The starting design is a nanobody modelled against an aromatic ring hydroxylase from Pseudomonadota, possibly just one domain of that protein.

Target sequence: MMTDLADLAREALKQVYDPEAGVNIVDMGLIYDIAEENGGVRVVMTLTSEGCPAASQILVAVEEAIANLPGSPTPDVRITFDPPWTPEMITADGRALLRW

Starting nanobody: QVQLQESGGGLVQAGGSLRLSCAASGRTFSIKMMGWFRQAPGKEREFVAAIYLSIGFTNYADSVKGRFTISRDNAKNTVYLQMNSLKPEDTAVYYCAAKVRIRPDYDEDYWGQGTQVTVSS

The two are predicted to dock like this:
């Protein structure tokens, strides 16, 4: 059994996809931090580029995924490019999905 | 449909370098990945390197890691394979390949005609 809300959030975010890559945002390495705070969940994340056309689509999906967790926690999603994302951040599972 | 044209092959001494190019034409906006495969006489075609064009993710066969580098120029619809520290074992016909998204759940592979790389000792 998962022991905290941040673990549940990370699992739920595997259902949110980067439409350009076709890989979920956790496996793409886009999640920098998840923390429980004051009855909500803060997510610090990035995008593959600063001009990502899917940014608002991904943001809404992340907020929905958090709000659907037990207790309906308030989502606090923050986008940062410090550090900027690099392909080295893709997880082993994400790399398997992107291989030929 | 996509057409692929390789260039840059040739004869080189062991320890030398070559740079292969592959220019794509046709429906290039549908290309999701481009890469290189090679086939030596009497052997099956093997993967060398690939790049996922939208995000720049690269992958290499173990036998070429640290020696070969794939790169892209999206404005020219071209990928390059920089081959350094060449060995006689790298001798093969090198084929450019493109993985083209036809529909959301369906990709097709397209192949160039190949360019010969010969590494002499």
């Amino acid at each position: 059994m998962m022991t905290d809300l941040a673990d549940l959030a990370r699992e739920a975010l595997k259902q949110v996809y980067d439409p350009e890559a076709g890989v979920n945002i956790v496996d793409m390495g886009l999640i920098y931090d998840i923390a429980e705070e004051n009855g909500g969940v803060r997510v610090v994340m990035t995008l593959t580029s600063e001009g990502c056309p899917a940014a608002s689509q991904i943001l809404v999906a992340v907020e929905e995924a958090i709000a659907n967790l037990p207790g309906s926690p308030t989502p606090d999603v923050r986008i940062t490019f410090d550090p900027p994302w690099t392909p080295e951040m893709i997880t082993a599972d994400g790399r398997a999905l992107l291989r030929w | 449909q996509v057409q692929l044209q390789e260039s840059g092959g040739g004869l080189v001494q062991a320890g030398g370098s070559l740079r292969l190019s592959c220019a794509a034409s046709g429906r290039t906006f549908s290309i999701k990945m481009m890469g290189w495969f090679r086939q030596a006489p009497g052997k099956e075609r093997e993967f060398v390197a690939a790049i996922y064009l939208s995000i720049g993710f690269t992958n290499y066969a173990d036998s070429v890691k640290g020696r070969f580098t794939i790169s892209r120029d999206n404005a020219k619809n071209t990928v390059y394979l920089q081959m350094n520290s060449l060995k006689p074992e790298d001798t093969a016909v090198y084929y450019c390949a493109a993985k083209v998204r036809i529909r959301p759940d369906y990709d097709e592979d397209y192949w160039g005609q190949g360019t010969q790389v010969t590494v002499s000792s």

Every structure and every effect on binding here is computed, not measured. Residues are numbered sequentially along each chain, not by an antibody scheme.

The nanobody sits on two neighbouring patches. Its Met33 (CDR1), Phe37 (framework), and Ala97, Lys99 and Asp109 (CDR3) gather around Trp100, the last residue of the target sequence. CDR2 covers the other patch. There, Tyr52 hydrogen-bonds to the backbone of target Ala21 and rests against Ala21 and Leu98. Binder Ile55 meets target Met28, Trp85 and Leu98, binder Phe57 lies on target Ile90, Arg95 and Leu98, and binder Asn59 touches target Arg99.

Is the variant with Y52G and F57I predicted to be a poorer binder than the starting design?

Prediction: Yes, far poorer. Two aromatic rings leave CDR2 at once, both of which lay against target Leu98, and the Tyr52 hydrogen bond goes too. No reliable binding arrangement emerges. Glycine and isoleucine probably cannot cover the same surface, though we cannot divide the loss between them.

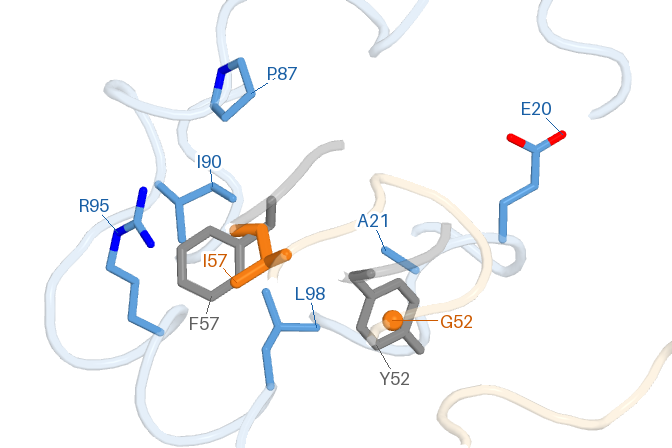
Y52G and F57I near target Ala21, Ile90, Arg95 and Leu98, with old side chains gray, new ones orange and target residues blue. In every panel, a dashed line is a polar contact in that particular model; a bond that most other predictions lack is treated as absent in the text.

True or false: G35N would cost the nanobody some of its predicted binding.

Prediction: True, a great deal is lost. Gly35 in CDR1 only grazes target Trp100, and with asparagine there the complex becomes uncertain. Having no side chain, glycine may be leaving room that the tryptophan needs.

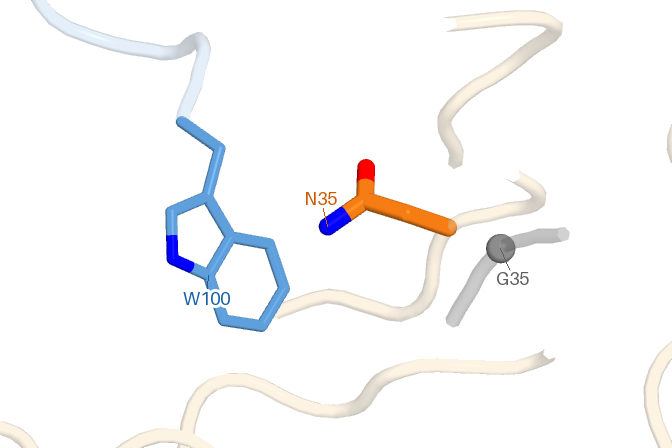
G35N beside target Trp100.

Is the M33K variant expected to bind more tightly than the starting design?

Prediction: No, much less tightly. Met33 lies against target Trp100, whereas the lysine variant finds no dependable fit. The two side chains are similarly long and flexible, so the likely difficulty is putting a charge where a nonpolar group met the ring.

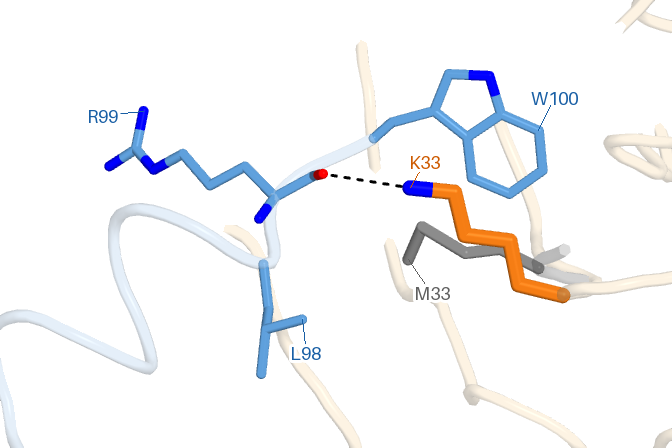
M33K with target Leu98, Arg99 and Trp100.

Do F57L and A97W together help or hurt predicted binding?

Prediction: They hurt badly. Binder Phe57 spanned target Ile90, Arg95 and Leu98, and little Ala97 sat against target Trp100. The variant cannot be placed with confidence. Leucine may cover too little, tryptophan may crowd the target's ring, or both.

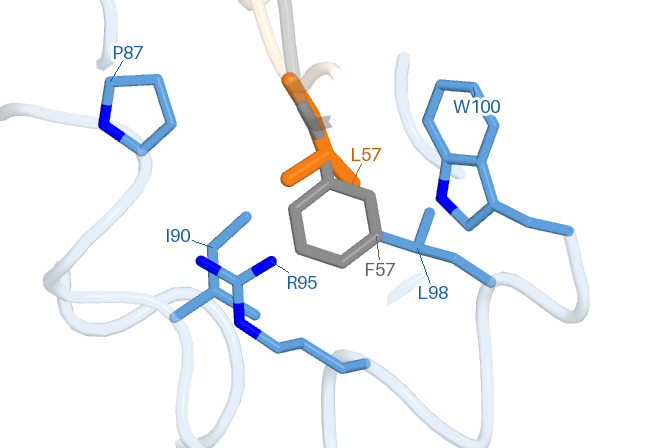
F57L, from the variant also carrying A97W, with target Pro87, Ile90, Arg95, Leu98 and Trp100.

Is the G56F variant a poorer binder in the prediction?

Prediction: Yes, plainly poorer. Gly56 in CDR2 just brushes target Pro87, and phenylalanine leaves the docking uncertain. So faint a contact explains little. Glycine can adopt backbone angles that other residues resist, and the loop may depend on that.

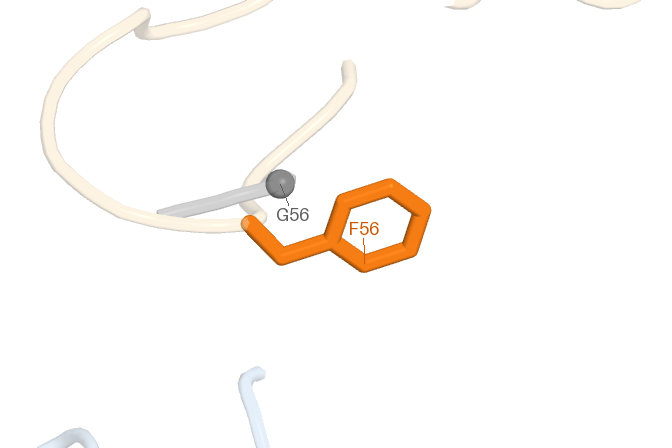
G56F, with no target residue close enough to be drawn.

True or false: G35R would give up some computed binding.

Prediction: True, and the loss is large. A long, charged arginine replaces the binder glycine at the edge of target Trp100, and no trustworthy complex results. Asparagine fared similarly, which suggests a lack of space, although both are also polar.

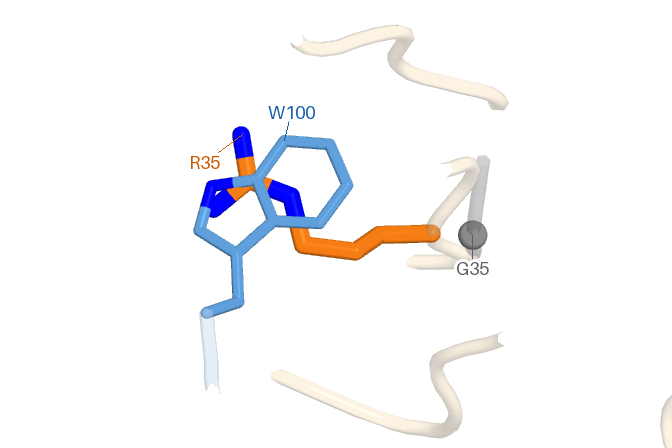
G35R laid onto the earlier design's pose, beside target Trp100.

Does the I55F variant bind more tightly than the starting design, as modelled?

Prediction: Yes, more tightly. Phenylalanine keeps isoleucine's contacts with target Met28, Trp85 and Leu98 and extends to Ala21 and Thr48. A broad, flat ring seems to fill this mostly nonpolar patch more completely. Binder Tyr52 also moves its hydrogen bond from the backbone of target Ala21 to that of Leu98. This variant becomes the current lead.

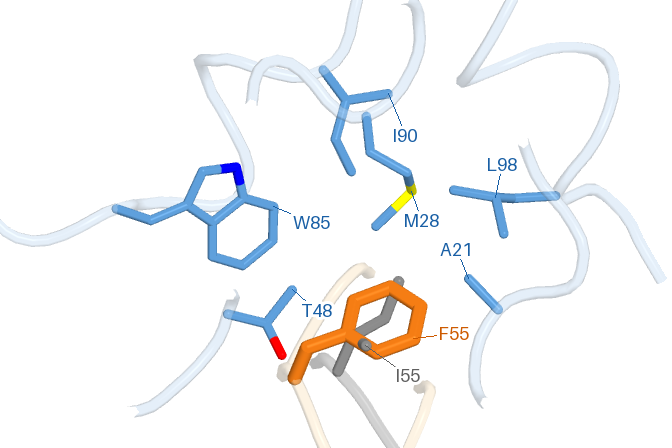
I55F among target Ala21, Met28, Thr48, Trp85 and Leu98.

Does F55P help or hurt the current lead's predicted binding?

Prediction: It hurts severely. The ring that reached from target Ala21 and Thr48 to Met28, Trp85 and Leu98 is gone, and the nanobody has no clear placement. Proline probably falls short of those residues, and it may also distort CDR2 by constraining the backbone.

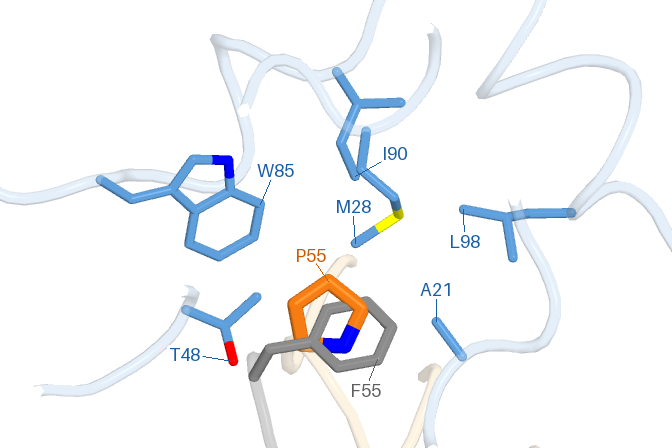
F55P facing target Ala21, Met28, Thr48, Trp85 and Leu98.

Is the K99G variant predicted to be a poorer binder than the current lead?

Prediction: Yes, poorer. Binder Lys99 lay against target Trp100, while glycine only skims Arg99 and Trp100. The interface rearranges: binder Met33 reaches target Arg99, binder Ser54 reaches target Glu20, and Tyr52 trades its backbone hydrogen bond from Leu98 to Arg99. These new contacts apparently do not make up for losing lysine's long chain beside the ring.

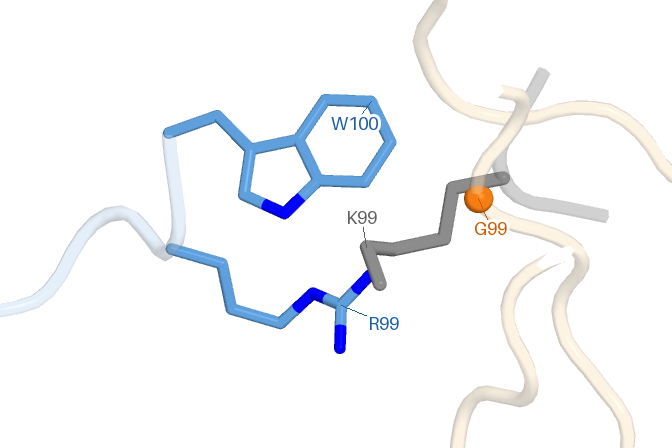
K99G near target Arg99 and Trp100.

True or false: A50S with L53P would cost the current lead some predicted binding.

Prediction: False, it gains binding. In CDR2, Ser50 touches target Trp100 more lightly than alanine did, and position 53 makes no lasting target contact as either leucine or proline. The contacts therefore do not explain the gain. Proline might steady the loop, but neither change is tested alone. Both are carried forward.

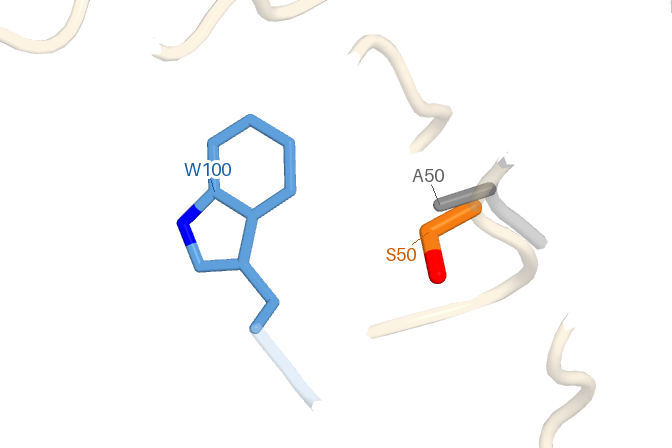
A50S, from the variant also carrying L53P, beside target Trp100.

Is the Y52K variant expected to bind more tightly than the current lead?

Prediction: No, far less tightly. Lysine touches target Ala21 and Leu98 but loses tyrosine's hydrogen bond to the Leu98 backbone. Binder Phe55 also slips off target Thr48, and a new hydrogen bond from binder Asp109 to target Trp100 does not offset the damage. Tyrosine's rigid ring with a polar tip seems to matter more than simply reaching the surface.

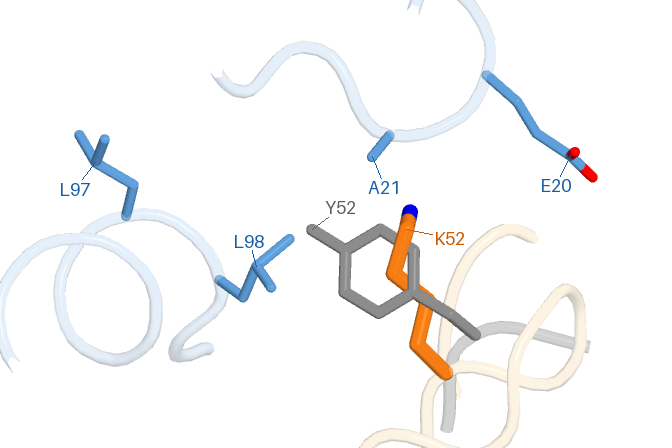
Y52K near target Glu20, Ala21, Leu97 and Leu98.

Does F55I help or hurt in the prediction?

Prediction: It hurts greatly. Restored to the current lead, isoleucine holds only target Thr48 and Trp85, letting go of Ala21, Met28 and Leu98. Binder Tyr52 loses its hydrogen bond to Leu98 as well. The phenylalanine ring thus appears both to fill its own patch and to help position the tyrosine.

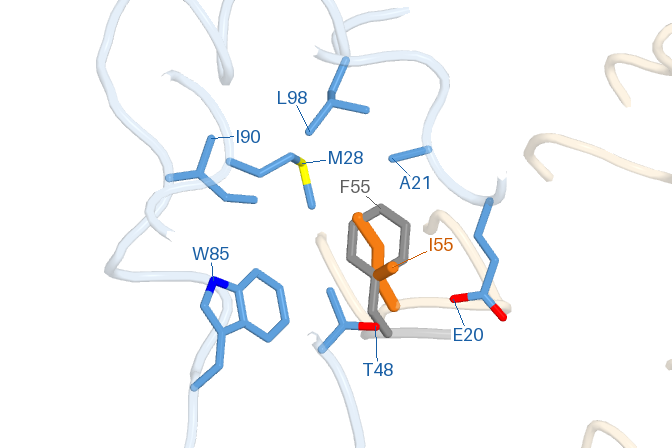
F55I among target Ala21, Met28, Thr48, Trp85 and Leu98.

Is the variant with N59D and D109L a poorer predicted binder than the current lead?

Prediction: No, it is a better one. Binder position 59 only brushes target Arg99, before and after, while position 109 stays against target Trp100. Leucine may suit the ring better than a charged aspartate does, and Asp59 may feel some attraction to the arginine. No salt bridge appears, however, and we cannot credit either change alone. Both join the current lead.

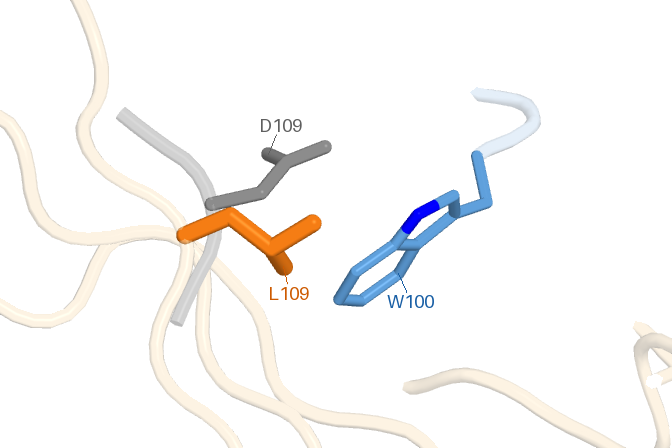
D109L, from the variant also carrying N59D, beside target Trp100.

True or false: D59S with A98P would sacrifice some computed binding.

Prediction: True, much of it. Binder Ser59 grazes target Arg99 as aspartate did, but without the charge. In CDR3, Pro98 loses alanine's faint touch on target Trp100, and neighbouring Ala97 comes off that ring too. Proline may disturb the strand that carries Ala97, though the serine could share the responsibility.

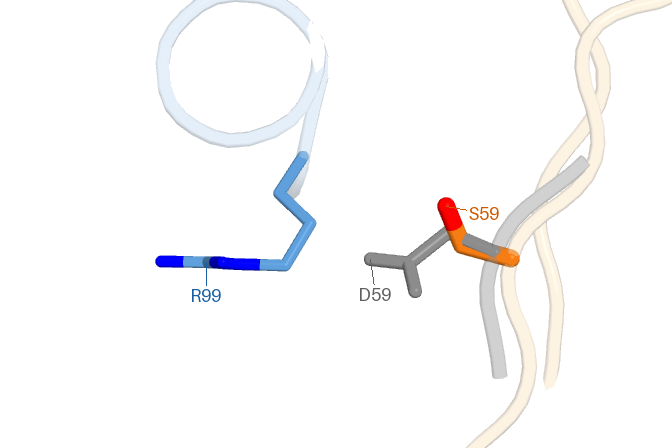
D59S, from the variant also carrying A98P, near target Arg99.

Does the variant with Y52K and D59N bind more tightly than the current lead, as modelled?

Prediction: No, much less tightly. It gives up the tyrosine that was hydrogen-bonded to target Leu98, along with the negative charge near target Arg99, and no convincing complex forms. Y52K alone was already very damaging, so we learn little about position 59.

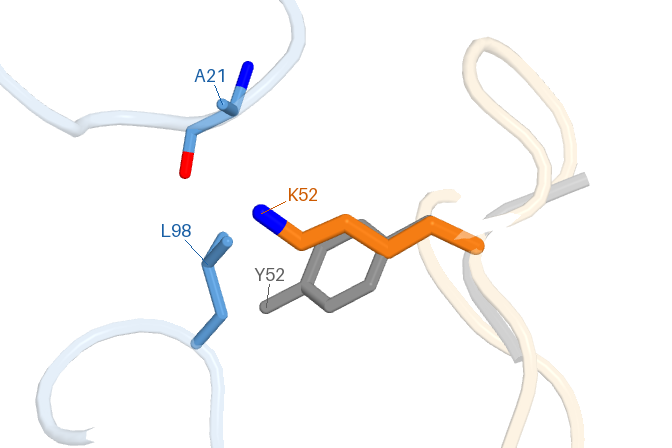
Y52K, from the variant also carrying D59N, laid onto the earlier design's pose near target Ala21 and Leu98.

Do G56L and K99L help or hurt predicted binding?

Prediction: They hurt heavily. Leucines replace the binder glycine near target Pro87 and the lysine lying on target Trp100, and the placement becomes unreliable. Each position has already fared worse with a different substitution, so either change could be responsible.

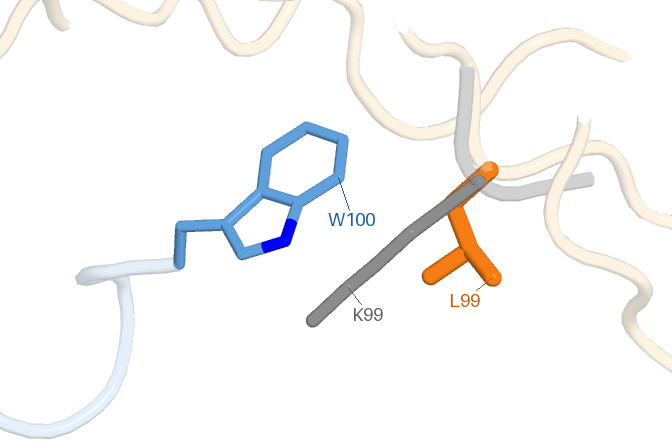
K99L, from the variant also carrying G56L, laid onto the earlier design's pose beside target Trp100.

The best design overall carries A50S, L53P, I55F, N59D and D109L. Its predicted binding is far better than that of the starting design, and its interface is modelled with confidence.

Final nanobody: QVQLQESGGGLVQAGGSLRLSCAASGRTFSIKMMGWFRQAPGKEREFVASIYPSFGFTDYADSVKGRFTISRDNAKNTVYLQMNSLKPEDTAVYYCAAKVRIRPDYDELYWGQGTQVTVSS

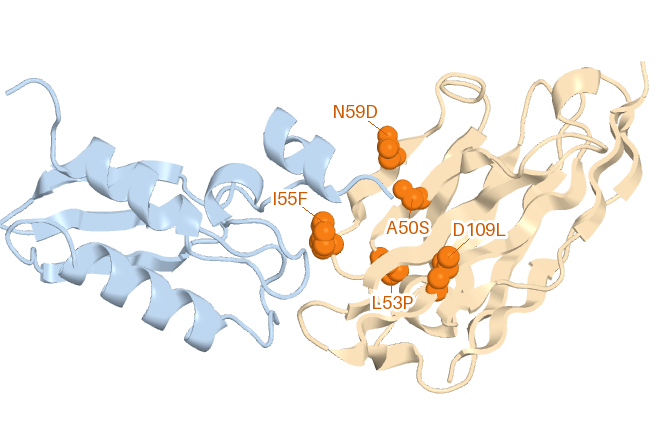
The whole final complex, with the target pale blue, the binder pale orange and side chains that differ from the start as orange spheres.

So what does this target want from a binder? The predictions favor a snug, largely nonpolar enclosure for its Trp100, built from binder Met33, Phe37, Phe47, Ala97, Lys99 and Leu109. They favor glycine at binder position 35 and the long lysine at 99, and they disfavor lysine at 33. Bulk at 97 and proline at 98 are suspect, though each was tried only alongside another change.

Around target Leu98, the predictions favor aromatic side chains in CDR2. Tyr52 supplies a hydrogen bond to the target backbone, and lysine is a poor substitute. Phe55 spans target Ala21, Met28, Thr48, Trp85 and Leu98, where isoleucine and proline are best avoided. Phe57 covers target Ile90, Arg95 and Leu98, although its contribution is never isolated, and the binder's glycine at 56 is best left in place. Ser50 with Pro53, and Asp59 with Leu109, are favored as pairs, with the share of each member unknown.